# A nanobody against an ArsR-type helix-turn-helix protein

The target was an HTH arsR-type domain-containing protein from unclassified Elusimicrobiota: MQYERIFKALSDKTRLRILYVLLKAGKALCICEIMDALQLAHYNISRHMKDLKVTGLVNEKRVGKFIFYALDDSGNRFIKDIIKAVDSIPGNDFRDDMGRLKKRLSLREDNKCVIGILKNGISK

The starting binder was a 112-residue nanobody (VHH): EVQLVESGGGLVQAGGSLRLSCVASGISIRGNVMAWYRQPPGNERDWVATIYGSRTDYADSVKGRFTVSRDNAKNTLYLQMNSLEPEDTATYYCWDLDNDIWGQGTLVTVSS

Modelled complex:
């Protein structure tokens, strides 16, 4: 394991935001949900997600035609301690991301339209 | 105890219909990504259908014949299977992606 790569991954604000929302959601998220939470374009999130997957902090799970991402805390003690450190970050730093995520995730419970016409600045 | 329990399987003639149920206990399935898989005799487990919010998706072999749905009040996932064919014979499993939990399966046998 190349520990310096994990710290490099965490030194990027966008990757830290992705990890934080995955951790606090407590469930796997699709890339569109992460896009809505962070208000960033698909290619930006996708690029950072590839970097996070290489570190082993995030895994990818395919269910039919859907792809979901989740934190992978099944690793050694070092990985678990990294995740605990991210968890300790004060909520104020990510308040807007979490608010938008919460709003987006509520659409999973509603059988009404979840099309991009309601997306905050991101069109599908 | 956290578990998923499938039911509704049985023997049915080709062209018939069955409705499978998957009841969750110990967890809520509200807002979870849920899926149906099936394992034909002597074969690997194959994806059948996924439900995620209001979105559904189906394997090509069942599209138009099967419908996945969810009743959050009953904490239950359904698979409506119409126009059944002998090749639909399998053990059907439900799966909760968010909790990574499988049911024990329910056998569906379609006779010609």

Residues are numbered sequentially along each chain, not by an antibody scheme. All structures and binding effects described here came from computation rather than measurement.

In the starting model, the target's strand residues Val63, Phe66 and Phe68 formed a nonpolar patch, covered by binder residues including Val33, Thr50, Tyr52 and Leu97. Around it lay the target's charged Lys27, Lys61, Lys65, Arg108 and Glu109. Each trial edited the parent sequence, meaning the best binder up to that point, and was compared with it.

## CDR1 and CDR3 at the charged rim

In trial 1, predicted binding after Arg30→Lys was about the same. Both side chains rested against the target's Glu109, suggesting that either long, positively charged residue suited this acidic neighbor. The parent sequence stayed as it was.

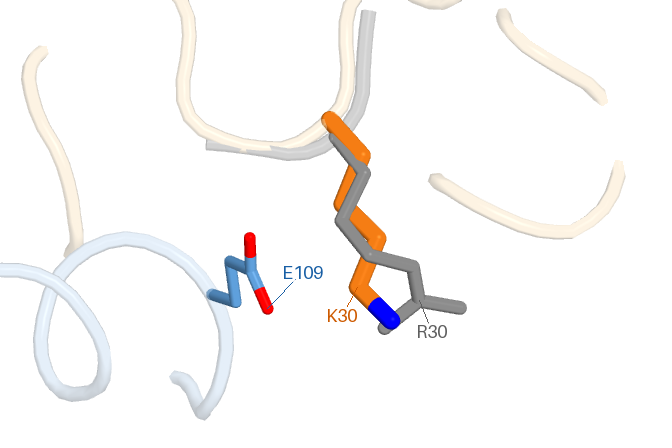
Arg30→Lys beside target Glu109, with the old side chain in gray, the new one in orange and the target residue in blue. Dashes in these pictures mark polar contacts in a single prediction; the text goes by what most predictions agree on, which may be fewer bonds.

Modeling of trial 2 suggested that, upon Leu97→Asp + Asp100→Trp, the binder lost much of its affinity. Leu97 had lain against the target's Lys61 and Phe68, while Asp100 only grazed that lysine. The variant could not be placed reliably and was dropped. Putting a carboxylate against an aromatic ring was plausibly costly, but the two edits were not tested separately.

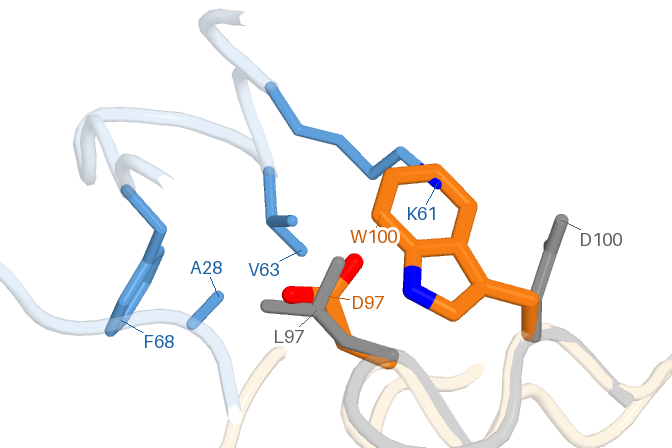
Leu97→Asp + Asp100→Trp, laid onto the parent's pose, with target Ala28, Lys61, Val63 and Phe68.

In the Gly31→Tyr variant of trial 3, the modeled association was about as strong as in the parent sequence, which was retained. Glycine had made a backbone hydrogen bond to target Arg108; tyrosine leaned on target Arg108 and Glu109 and hydrogen-bonded to the latter. Salt bridges appeared elsewhere, but binder Ser54 left target Asn111, and the added contacts brought no clear advantage.

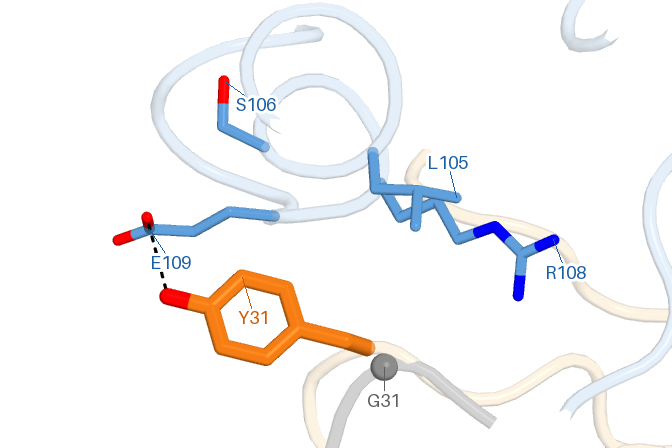
Gly31→Tyr with target Leu105, Ser106, Arg108 and Glu109.

## CDR2 and its neighboring loops

In trial 4, computed binding after Gly31→His + Tyr52→Gly was weaker. Gly31 had bonded to target Arg108, while Tyr52 had touched the target's Cys30, Phe66, Phe68 and Arg108 and hydrogen-bonded to its Glu33. No dependable pose emerged, and the pair was discarded. Removing so central a ring was a likely cause, although the histidine may have contributed.

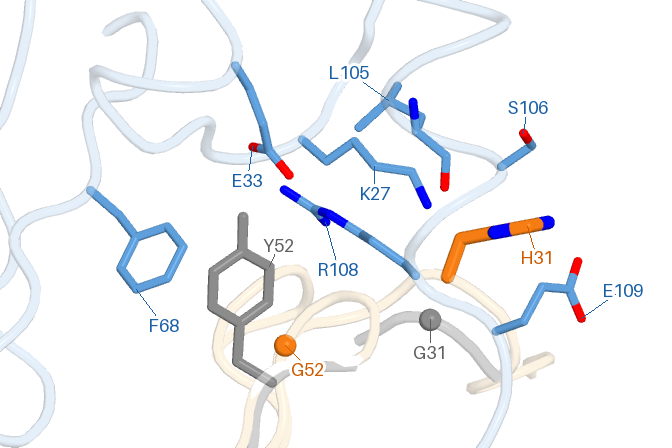
Gly31→His + Tyr52→Gly with target residues including Glu33, Phe68, Arg108 and Glu109.

Upon Gly53→His, in trial 5, the binder was predicted to retain roughly the same affinity. Glycine had only brushed target Arg108 and Asn111, whereas histidine settled against target Leu107 and Arg108 and hydrogen-bonded to their backbone. Binder Asp98 gained a salt bridge to target Lys27, and binder Ser54 lost target Asn111. These changes may have offset one another, and the edit was not kept.

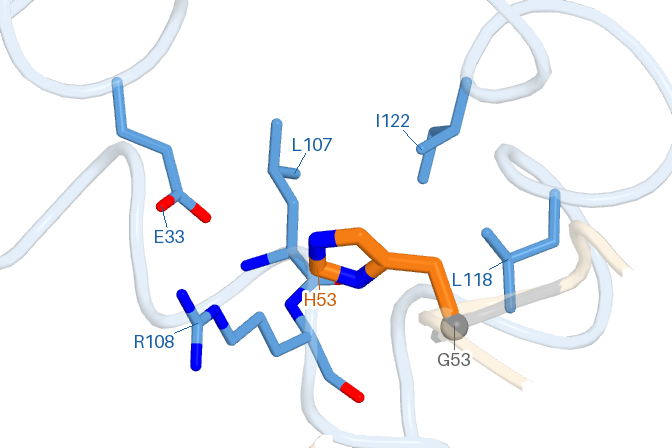
Gly53→His, with the parent laid onto the new pose, near target Glu33, Leu107 and Arg108.

In trial 6, the Asp57→Asn + Asp98→Thr variant was predicted to hold the target more weakly than the parent sequence did. Asp57 had formed a salt bridge with target Lys65, and Asp98 with target Arg108. Neutral replacements could not preserve this charge pairing, which may explain the loss, but the variant's pose was uncertain and neither edit could be singled out. Both were dropped.

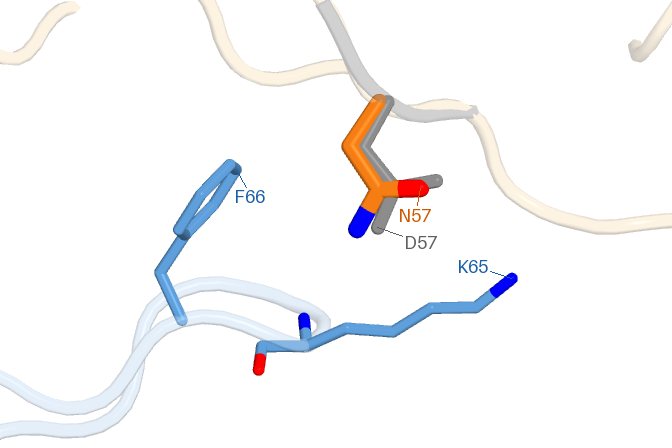
Asp57→Asn, with the variant laid onto the parent's pose, beside target Lys65 and Phe66.

In trial 7, predicted binding after Val33→Trp + Gly53→Lys was far weaker. Val33 had sat against target Phe68, and Gly53 just within reach of target Arg108 and Asn111. Tryptophan might have crowded the patch, or lysine might have been repelled by the arginine; without a trustworthy pose, both ideas remained conjecture. The parent sequence stood.

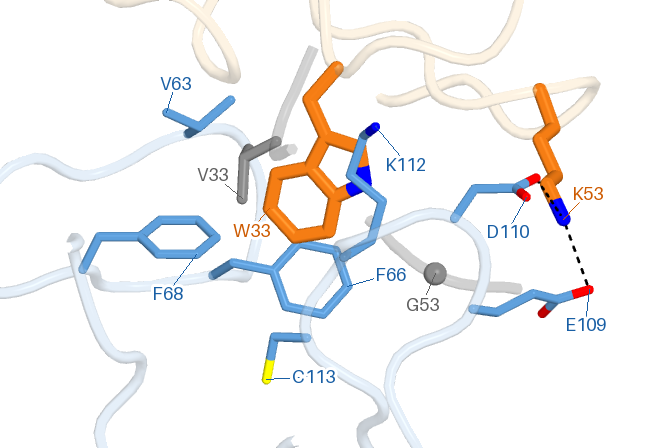
Val33→Trp + Gly53→Lys with target residues including Val63, Phe66, Phe68 and Lys112.

Modeling of trial 8 suggested that, upon Tyr58→Asp, the binder kept about the same affinity. Neither residue made lasting contact with the target, which probably explained the tolerance of so different a side chain. The neighboring binder Asp57 gained contact with target Phe66, but the edit was not carried forward.

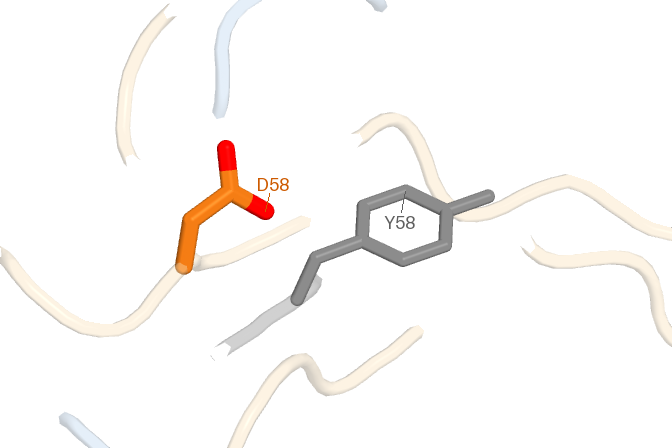
Tyr58→Asp, with no target residue close enough to be drawn.

## CDR2 around the target's Phe66

In the Tyr52→Phe + Arg55→Glu variant of trial 9, the computed association was stronger than in the parent sequence. Phe52 kept the ring's packing but gave up the hydrogen bond to target Glu33. Glu55 still touched target Phe66, though it lacked arginine's contact with target Val114. Elsewhere, binder Arg30 bonded to the backbone of target Glu109, and binder Asp98 formed a salt bridge with target Lys27.

Exchanging a positive charge for a negative one may have suited this lysine-rich surface, but credit could not be divided between the edits. Both entered the parent sequence.

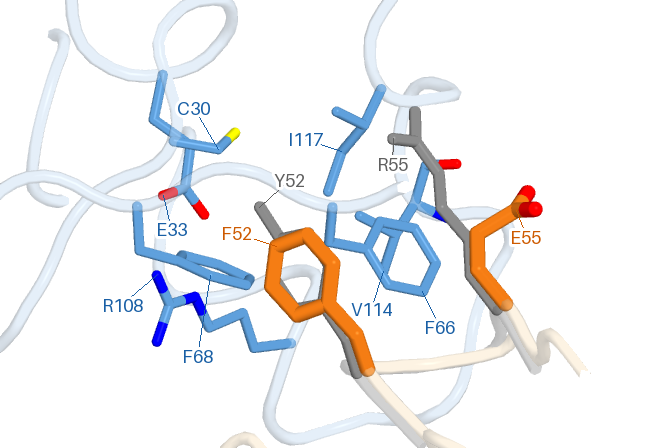
Tyr52→Phe + Arg55→Glu with target residues including Glu33, Phe66, Phe68, Arg108 and Val114.

In trial 10, modeled binding after Thr50→Tyr was weaker. Tyrosine met the same target residues as threonine, Val63 and Phe66. Despite some new contacts elsewhere, binder Phe52 lost target Phe66, and binder Asp57 lost its hydrogen bond to the backbone of target Lys65. The larger ring seemed to displace its neighbors, and it was not kept.

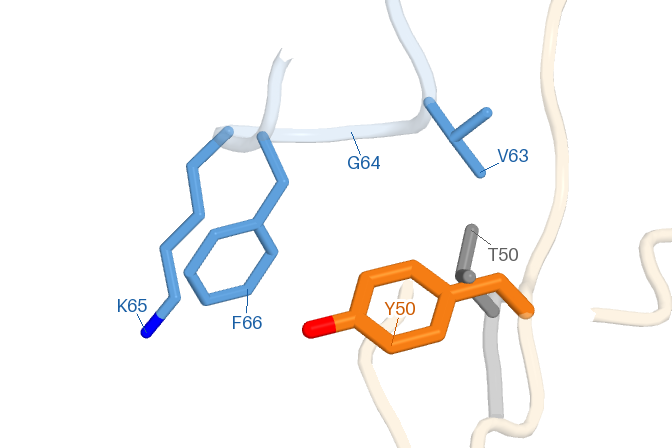
Thr50→Tyr with target Val63, Gly64, Lys65 and Phe66.

Modeling of trial 11 suggested that, upon Thr56→Asn, the binder gained affinity. Threonine had only skimmed target Lys65 and Phe66, and asparagine had no persistent partner, so direct contacts did not explain the gain. The loop may have settled differently: binder Ser54 formed a backbone-to-backbone hydrogen bond with target Lys112, and binder Glu55 reached target Ile115. Asn56 joined the parent sequence.

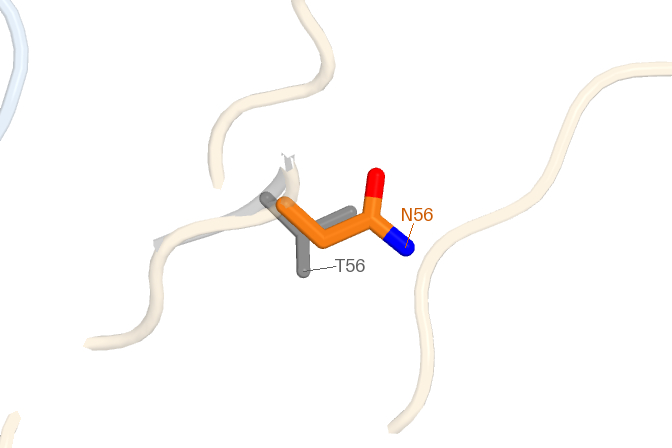
Thr56→Asn, with no target residue near enough to be shown.

In trial 12, the Gly53→Phe + Asp57→Thr variant was predicted to bind far more weakly than the parent sequence. Gly53 had lain at the fringe of target Arg108, Asn111, Lys112 and Val114, while Asp57 had touched target Lys65 and bonded to its backbone. The variant had no reliable pose and was set aside. Either edit could have been responsible, and the earlier tolerance of His53 argued against blaming bulk alone.

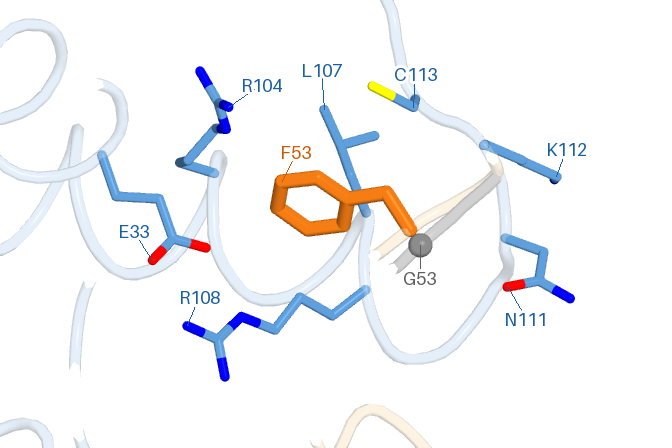
Gly53→Phe with target residues including Leu107, Arg108, Asn111 and Lys112.

In trial 13, predicted binding after Thr50→Val was stronger. Valine resembles threonine in shape but carries a methyl group in place of the hydroxyl. It kept the contacts with target Val63 and Phe66, and probably matched their nonpolar surface better without the bulk of tyrosine.

Binder Gly31, Asn32 and Asn72 also gained hydrogen bonds to target Arg108, Lys27 and Glu109, respectively, while binder Phe52 drew away from target Cys30 and Glu33. Val50 was carried forward.

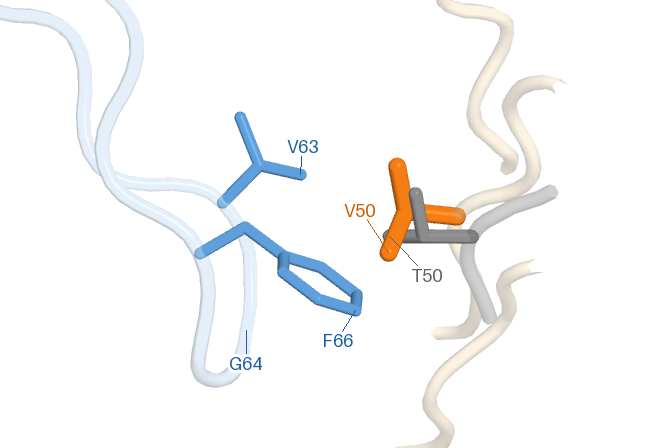
Thr50→Val with target Val63, Gly64 and Phe66.

## The polar contacts around the patch

Upon Gly31→Leu, in trial 14, the binder was predicted to lose affinity. Leucine preserved the backbone bond to target Arg108 and added packing against target Lys27, Arg108 and Glu109. However, binder Arg30 and Ser54 lost their hydrogen bonds to the target backbone at Glu109 and Lys112. Since tyrosine had been tolerated in an earlier parent, the cost may have reflected leucine's shape or the changed surroundings more than size. Glycine stayed.

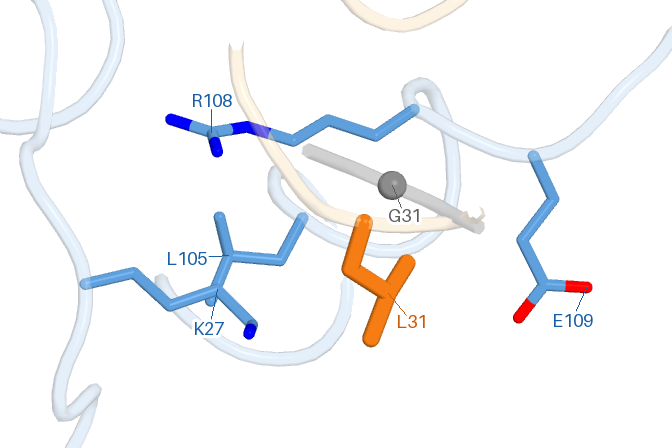
Gly31→Leu with target Lys27, Leu105, Arg108 and Glu109.

In the Asp57→Thr variant of trial 15, the modeled association was weaker than in the parent sequence. Threonine still touched target Phe66 but lost aspartate's packing and hydrogen bond with target Lys65. Binder Gly31 and Asn32 also lost their bonds across the interface. The branched, neutral side chain apparently could not replace a carboxylate beside this lysine, which may also have contributed in trial 12. Aspartate was retained.

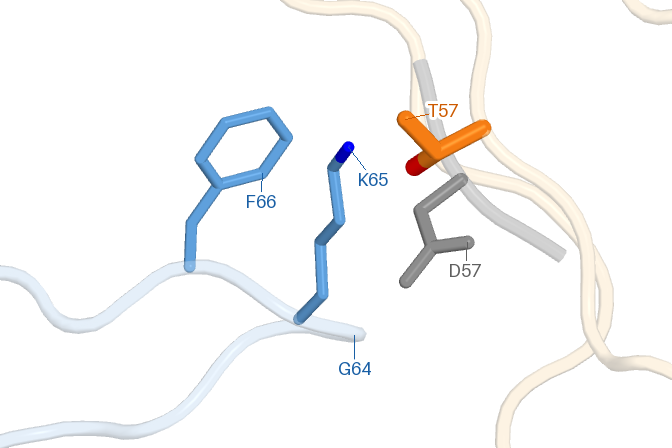
Asp57→Thr with target Gly64, Lys65 and Phe66.

Modeling of trial 16 suggested that, upon Asp98→Trp, the binder suffered a large loss of affinity. Aspartate had touched target Lys27, bonded to the backbone of target Ala28 and formed a salt bridge with target Arg108. Tryptophan merely lay against the two basic residues, and hydrogen bonds from binder Gly31, Asn32 and Ser54 disappeared. Packing appeared a poor substitute for charge pairing here, and the edit was rejected.

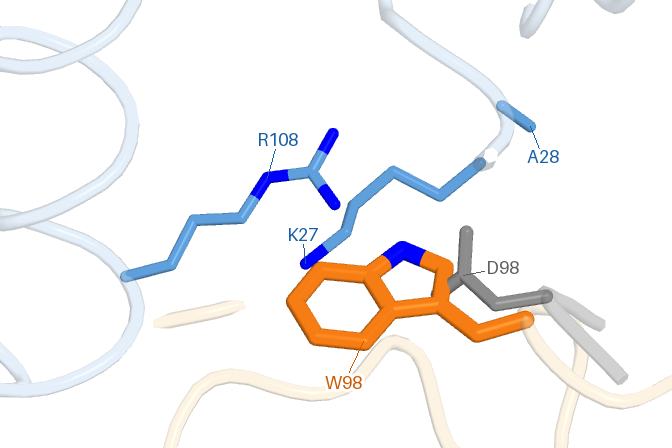
Asp98→Trp with target Lys27, Ala28 and Arg108.

## The interface as a whole

The best design, from trial 13, carried Thr50→Val + Tyr52→Phe + Arg55→Glu + Thr56→Asn. Its predicted binding was far stronger than that of the starting design, and its interface was modeled with moderate confidence.

Its sequence was: EVQLVESGGGLVQAGGSLRLSCVASGISIRGNVMAWYRQPPGNERDWVAVIFGSENDYADSVKGRFTVSRDNAKNTLYLQMNSLEPEDTATYYCWDLDNDIWGQGTLVTVSS

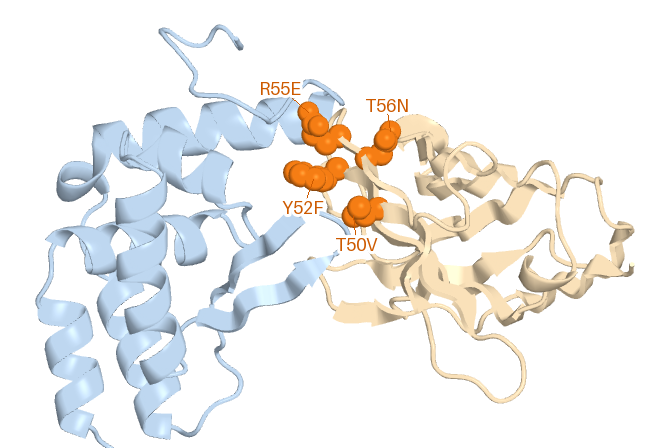
The whole final complex, with the target in pale blue, the binder in pale orange and the side chains that differ from the start as orange spheres.

The predictions favored a closely fitted nonpolar cover for the target's Val63, Phe66 and Phe68. In the binder, this meant a small hydrophobic residue at position 50 and an aromatic ring at 52, supported by Val33, Trp47 and Leu97. Around this core, they favored binder aspartates at 57, beside target Lys65, and at 98, beside target Lys27 and Arg108. Binder Asn56 seemed to help indirectly, through Ser54's bond to the target backbone, while Phe52 and Glu55 were shown to help only as a pair.

The binder edits that the predictions disfavored individually were tyrosine at 50, leucine at 31, threonine at 57 and especially tryptophan at 98. Paired edits also cautioned against removing the ring at 52, charging 97 or enlarging 33. New packing offered no predicted benefit where it came at the expense of the salt bridge and backbone hydrogen bonds around the patch.